# Nanobody substitutions against a Streptomyces anti-sigma factor antagonist

An arginine projects from a helix of the target, a Streptomyces anti-sigma factor antagonist, placing a positive charge among exposed leucines. The binder is a nanobody that covers this patch. All structures and binding effects described here are computed, not measured.

Target sequence: MSPMEAVSRTGEARASREDRLLVVNRGGGRPGTVLLTLDGELDHDTVKPLRTALEESTGAARVVVDCSGLRFCDSTGLNVLLRTRLRLLTEGGRMDLAGLRSPVRRIFEITGALNVFRVYDDADAALADTGTGN

Starting nanobody: QVQLQESGGGLVQAGGSLRLSCVASGRSISNHLTVWFRQAPGKERKFVAAIWGELIDYAESVKGRFTISRDNAKNTVHLQMNSLKPEDTAVYYCHSENYREGEEYWGKGTQVTVSS

Predicted complex (target, then binder):
């Protein structure tokens, strides 16, 4: 999928069975940036819509995952995020997280996941940081 | 500052084995995400394997043949490569990072050549 095709998916929504996880592509407001919003629980049973949305974002210069509606995340969810971050790294892109809330934030703290993801207070803050990376 | 040094590459026949090492000098990388990537001539760099805490992951093309492991006492991450194929020929790079500490490092790479 080309970068233009990934950006053209703005507005798409993907849901898990029984709507336990909703993933919406909001667009990042500029070419090459994708904003995905998560609402619900991310686990081995609900991960598919997120995995699909992330695969469709291949080629993006930046993917921001807004976790402000995320109420649960297990190791499968962490693994999908990590694999995508590593894939984007090899392509010269990056993935950032935003809006982590308790209790999910505490899981990220305990597991050390905050050592491997850059996390912004919210999606607006992430999008305002236009490329310093610092 | 941390420096990463890869070693263990070389020429091996198809079906053979090699063990790569990534030794970090300076600070400990025990709480880092450490990743092996590889790059064949004229190709893009590709993910091979990653280790972070108890999380281990492999590219589909190497599952069952490669094993990543960590020796924290020696500040070293290894990649055991078994059942090597000519398509595994590449320069293998070690990457280590801890974003909370502002740390990201790349090694210079080690050549692996698998002949038929």
């Amino acid at each position: 999928m080309s970068p233009m095709e990934a950006v053209s998916r703005t507005g798409e929504a993907r849901a898990s069975r029984e709507d336990r996880l909703l993933v919406v592509n909001r667009g990042g407001g500029r070419p090459g940036t994708v904003l995905l919003t998560l609402d619900g629980e991310l686990d081995h049973d609900t991960v598919k819509p997120l995995r699909t949305a992330l695969e469709e974002s291949t080629g993006a210069a930046r993917v921001v995952v807004d976790c402000s509606g995320l109420r649960f995340c297990d190791s499968t969810g962490l693994n999908v995020l990590l694999r995508t971050r590593l894939r984007l790294l090899t392509e010269g892109g990056r993935m950032d997280l935003a809006g982590l809330r308790s209790p999910v934030r505490r899981i990220f703290e305990i597991t050390g996941a905050l050592n491997v993801f850059r996390v912004y207070d919210d999606a607006d803050a992430a999008l305002a940081d236009t490329g310093t990376g610092n | 500052q941390v420096q990463l040094q890869e070693s263990g590459g070389g020429l091996v026949q198809a079906g053979g084995s090699l063990r790569l090492s990534c030794v970090a000098s300076g600070r400990s990388i025990s709480n880092h995400l450490t990743v092996w990537f590889r790059q064949a001539p004229g190709k893009e760099r590709k993910f091979v394997a990653a280790i972070w805490g108890e999380l281990i992951d492999y590219a589909e093309s190497v599952k069952g043949r490669f094993t990543i492991s960590r020796d924290n006492a020696k500040n070293t991450v290894h990649l055991q490569m078994n059942s090597l194929k000519p398509e595994d020929t590449a320069v293998y790079y070690c990457h280590s990072e801890n974003y909370r500490e502002g740390e990201e490092y790349w090694g210079k790479g080690t050549q692996v050549t698998v002949s038929s």

Numbering runs sequentially along each chain and follows no antibody scheme. The arginine is target R85, initially met by binder E97 and Y99. Each step is compared with the parent, the best design so far.

## Step 1: L33Q/L55P/R100G

Binder L33 in CDR1 rests on target L82 and V116, L55 in CDR2 on N79 and L82, and R100 in CDR3 on L114 and N115. Replacing all three gives a predicted loss, with no reliable pose. A polar group in a hydrophobic patch, a constraining proline or a flexible glycine could each be responsible.

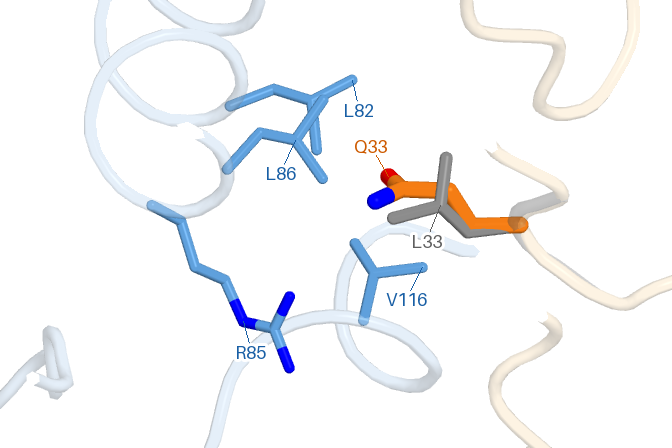
L33Q near target L82, R85, L86 and V116, overlaid on the parent's pose, with the old side chain gray, the new one orange and target residues blue. Dashes in these pictures mark polar contacts in a single prediction; only those that persist from model to model count as bonds in the text.

## Step 2: L33I/D57V/N98S

Binder L33 changes again, along with CDR2's D57, which forms a salt bridge with target R83, and CDR3's N98, which lies against N115. The variant is inferior by the score and cannot be placed with confidence. Altered branching, a missing charge and a shorter side chain arrive together, so their effects cannot be separated.

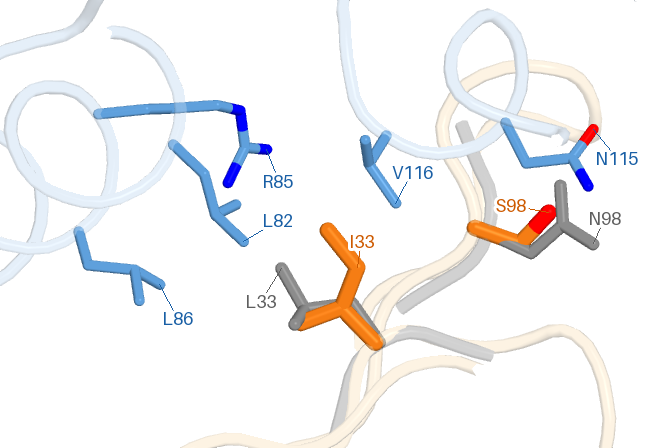
L33I and N98S on the parent's pose, near target L82, R85, L86, N115 and V116.

## Step 3: L55I

Binder L55, touching target N79 and L82, becomes its branched isomer. The modelled interface is about as good as before, and the parent stays. I55 only grazes L78 and N79, and binder W52 loses contact with T111. Leucine's particular fit here seems to matter little.

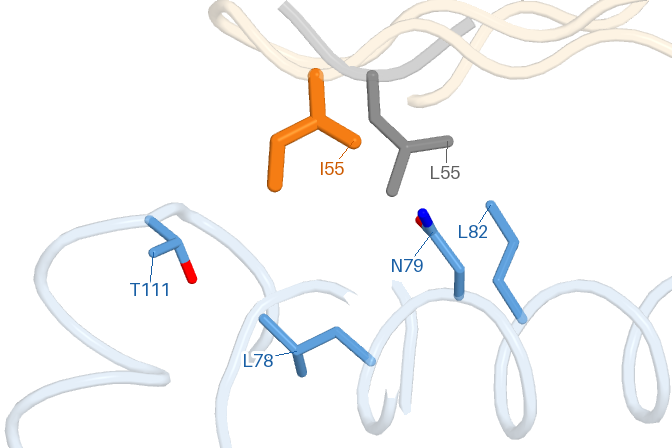
L55I with target L78, N79, L82 and T111.

## Step 4: I56T

Binder I56 in CDR2 has no consistent contact with the target. Threonine brings a predicted gain, and this variant becomes the parent. T56 merely brushes target N79, while binder W52 loses its packing on T111, so the contacts do not explain the result. A smaller, polar side chain may suit a position with little to bury.

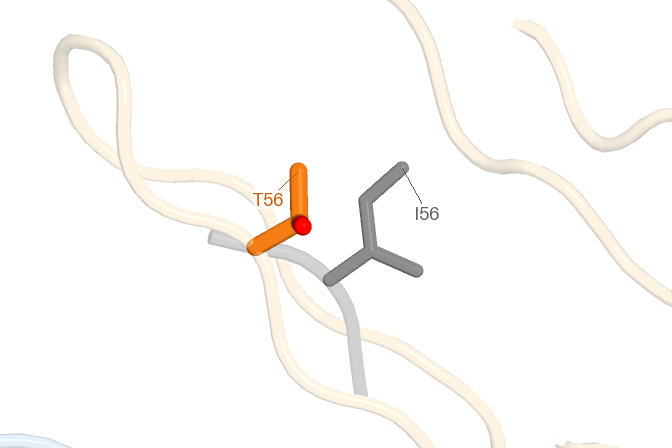
I56T, with no target residue close enough to draw.

## Step 5: T56I/A59L/Y99F

Binder T56 and A59 in CDR2 lightly touch target N79 and R83, respectively. Y99 in CDR3 lies along V116, F117 and R118, hydrogen bonds to R118, and pairs backbone to backbone with N115. With all three replaced, the modelled interface deteriorates sharply and no dependable pose emerges. Undoing I56T probably contributes, but the bulkier leucine and the missing tyrosine hydroxyl may also matter.

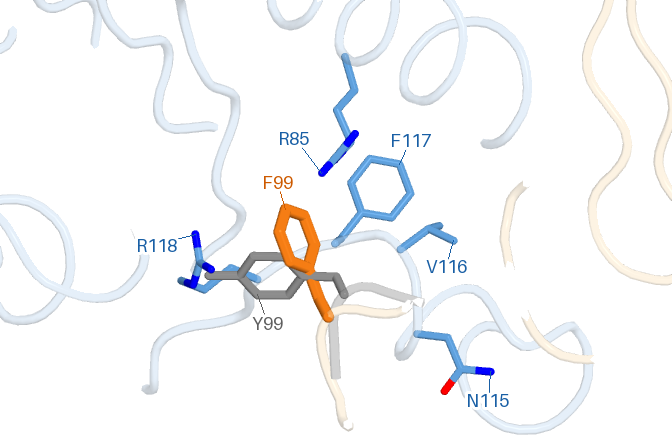
Y99F with target R85, N115, V116, F117 and R118.

## Step 6: R100T

In the current parent, binder R100 leans on target L114. Shortening it to threonine produces a predicted loss, even though T100 hydrogen bonds to N115. The new bond apparently does not make up for arginine's reach or charge.

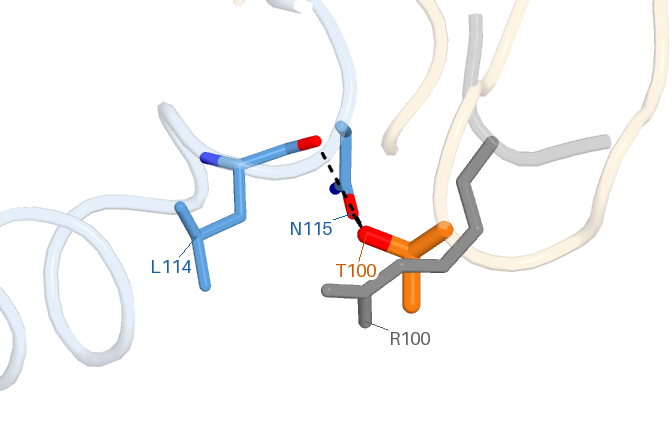
R100T with target L114 and N115.

## Step 7: N98T

Binder N98 sits against target N115. The threonine variant is inferior by the score. T98 makes a hydrogen bond to the N115 backbone, but its branching close to the main chain may disturb the loop beside residue 99's backbone pairing.

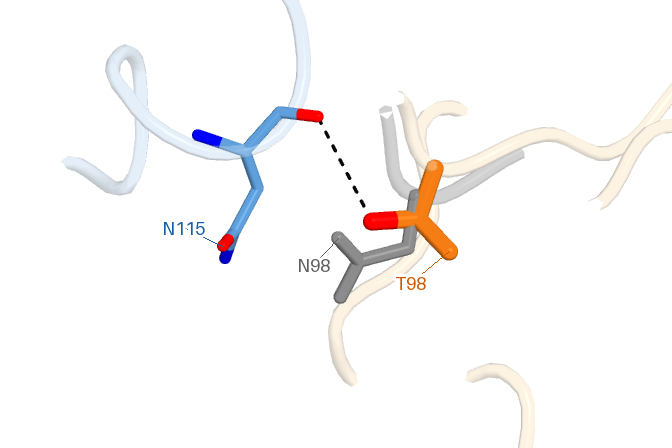
N98T with target N115.

## Step 8: R100H

Histidine replaces binder R100 at its contact with target L114. The modelled interface deteriorates. H100 touches both L114 and N115, but the pose shifts: binder L55 picks up target L82, and framework F47 loses L86. A short, mostly neutral ring seems a poor stand-in for arginine.

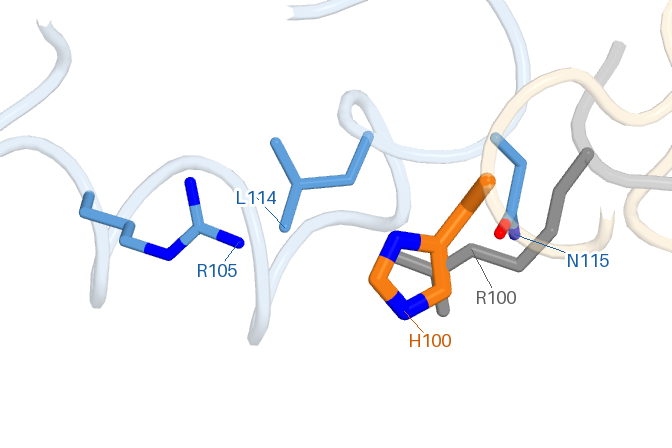
R100H with target R105, L114 and N115.

## Step 9: R100M

Methionine offers a long, uncharged chain where binder R100 meets target L114. The predicted loss is large, and the pose becomes uncertain. Taken with threonine and histidine, this suggests that arginine's charged tip matters, although it has no identified salt bridge to the target.

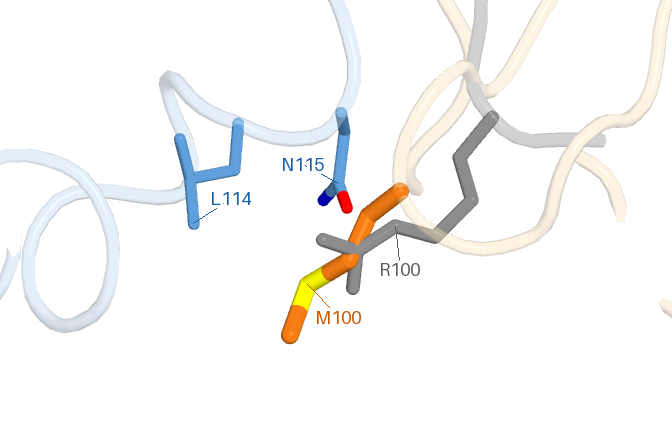
R100M with target L114 and N115.

## Step 10: D57N

Binder D57 touches target N79 and forms a salt bridge with R83. Its neutral counterpart is level with the parent by the score and is not kept. The nanobody adopts a different pose, with N57 hydrogen bonding to the backbone of T111 and G112. The salt bridge may be dispensable, but the changed pose clouds that inference.

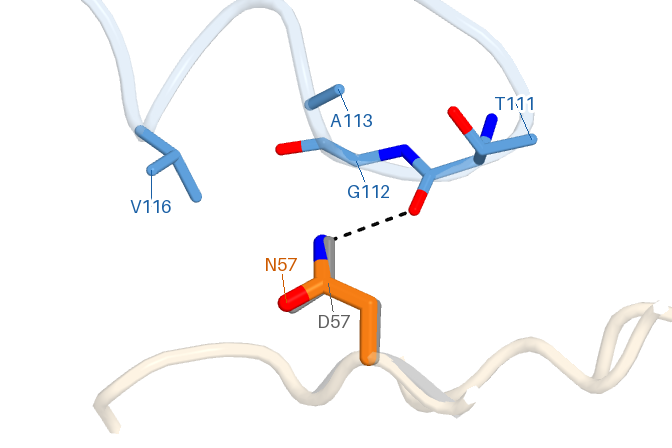
D57N near target T111, G112, A113 and V116, with the parent overlaid on the variant's pose.

## Step 11: N98Y

Binder N98, beside target N115, is enlarged to tyrosine. The variant is far inferior by the score and has no trustworthy pose. Like threonine, the ring may fit this tight stretch of CDR3 less well than the compact amide does.

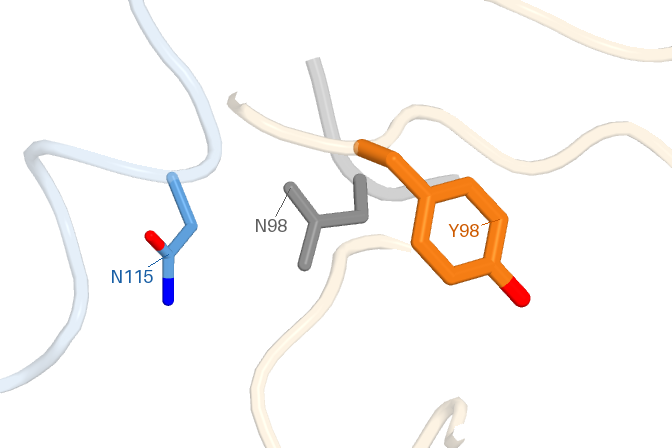
N98Y with target N115.

## Step 12: L55Q

Binder L55 rests on target T111 in this parent. With glutamine, the modelled interface improves, and the variant becomes the new parent. Q55 only skims S75, so no strong new contact accounts for the gain. Since isoleucine made little difference, polarity may be what helps at this edge of the site.

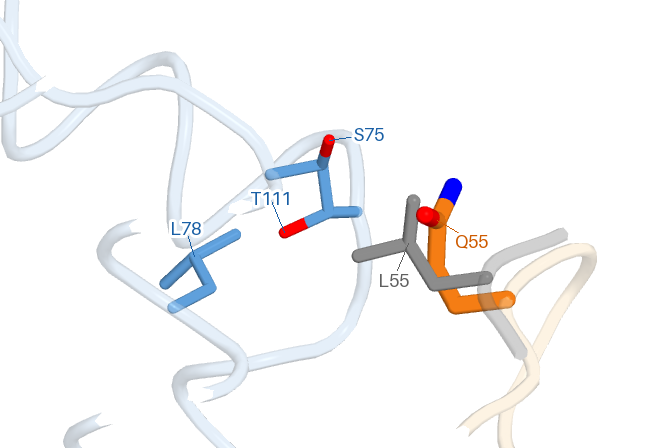
L55Q with target S75, L78 and T111.

## Step 13: W52F

Binder W52 in CDR2 covers target L82 and V116 and hydrogen bonds to the T111 backbone. Phenylalanine gives a large predicted loss, leaving no convincing pose. The smaller ring offers less surface and lacks the indole NH, and both features probably help anchor the loop.

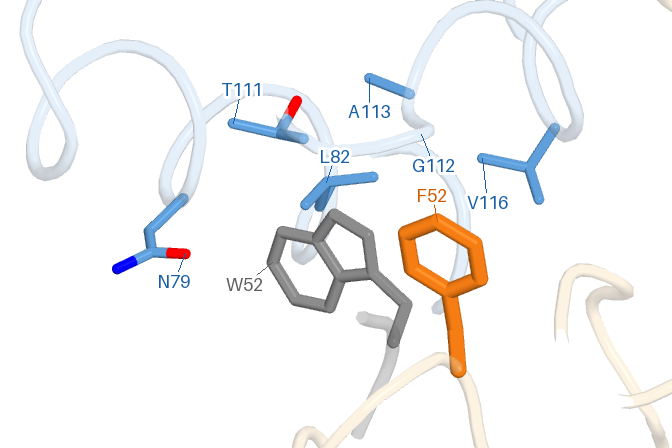
W52F with target N79, L82, T111, G112, A113 and V116.

## Step 14: D57S/E97S/Y99E

Binder D57 touches target N79 and pairs with R83, while E97 in CDR3 pairs with R85. Y99 lies on V116, F117 and R118, its backbone bonded to N115. The triple variant is far superior by the score and becomes the parent.

S57 now hydrogen bonds to target N79, and S97 to R85. E99 retains the backbone bond and the packing, also lies against R85, and forms salt bridges with both R85 and R94. Moving the CDR3 acid from 97 to 99 plausibly lets one carboxylate serve two arginines, but no variant isolates any of the three substitutions.

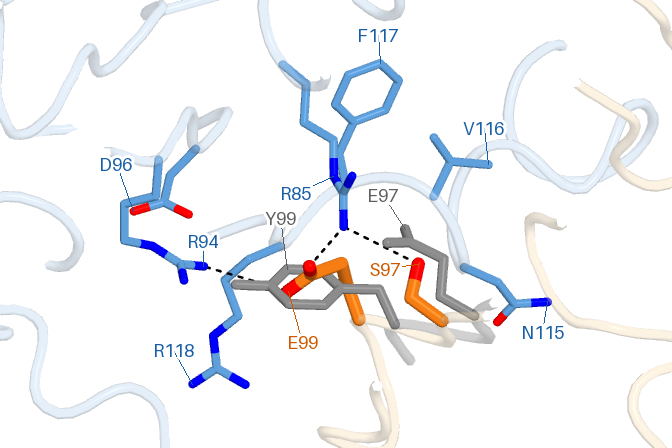
Y99E and E97S with target R85, R94, D96, N115, V116, F117 and R118.

## Step 15: S97V

Binder S97 hydrogen bonds to target R85. With valine there, the modelled interface deteriorates severely and the pose is unresolved. Glutamate and serine can both accept a hydrogen bond from arginine, whereas valine cannot and may also crowd it.

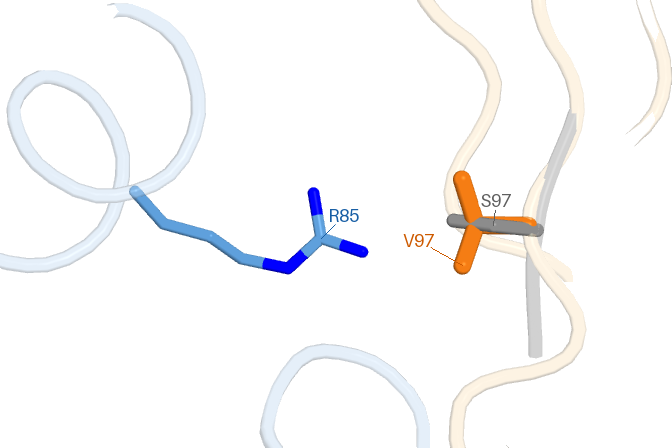
S97V beside target R85, overlaid on the parent's pose.

## Step 16: N98T

Binder N98 still touches target N115, now with S97 and E99 as its neighbors. Threonine again gives a predicted loss. T98 hardly reaches N115, and although binder R100 gains a hydrogen bond to that residue, framework F37 loses target L86. The preference for asparagine appears to hold in both settings.

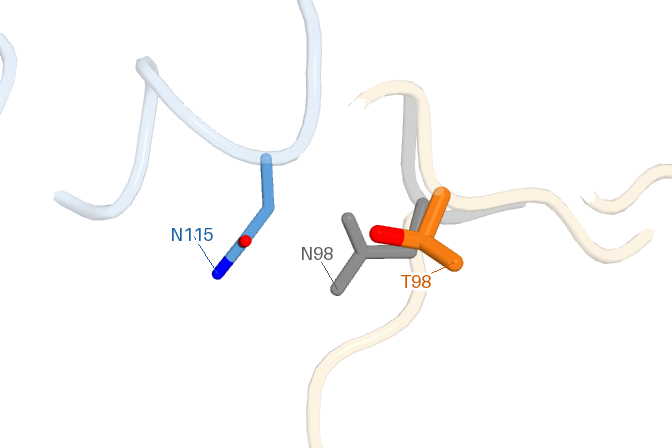
N98T with target N115.

## The resulting design

The best design comes from step 14 and carries L55Q/I56T/D57S/E97S/Y99E. It is far superior to the start by the score, and its interface is predicted with confidence.

Final nanobody: QVQLQESGGGLVQAGGSLRLSCVASGRSISNHLTVWFRQAPGKERKFVAAIWGEQTSYAESVKGRFTISRDNAKNTVHLQMNSLKPEDTAVYYCHSSNEREGEEYWGKGTQVTVSS

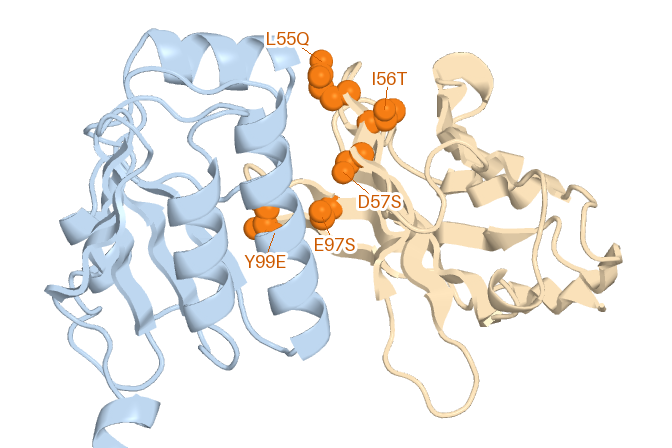
The final complex, with the target pale blue, the binder pale orange and side chains that differ from the start as orange spheres.

## What this target wants

The predictions favor hydrophobic cover for target L82, L86, L89 and V116. Binder L33, V35, W52 and framework F37, F47 and W106 supply it. Of these, only W52 is tested alone, and it appears to need the full tryptophan ring.

In CDR3, the favored arrangement has an acid at 99 reaching target R85 and R94, with its backbone paired to N115, and a small hydrogen-bonding residue at 97 facing R85. Asparagine at 98 and arginine at 100 are preferred over every replacement tried. Along CDR2, the predictions favor neutral polar side chains: Q55, which rests on target T111 in the final model, T56, and S57 beside N79. The support for S57, S97 and E99 comes from their joint introduction.

The models argue against shrinking W52, placing valine at 97, branching or enlarging 98, and removing the arginine at 100. They also caution against trusting an added hydrogen bond alone, since several variants gain one and still show a predicted loss.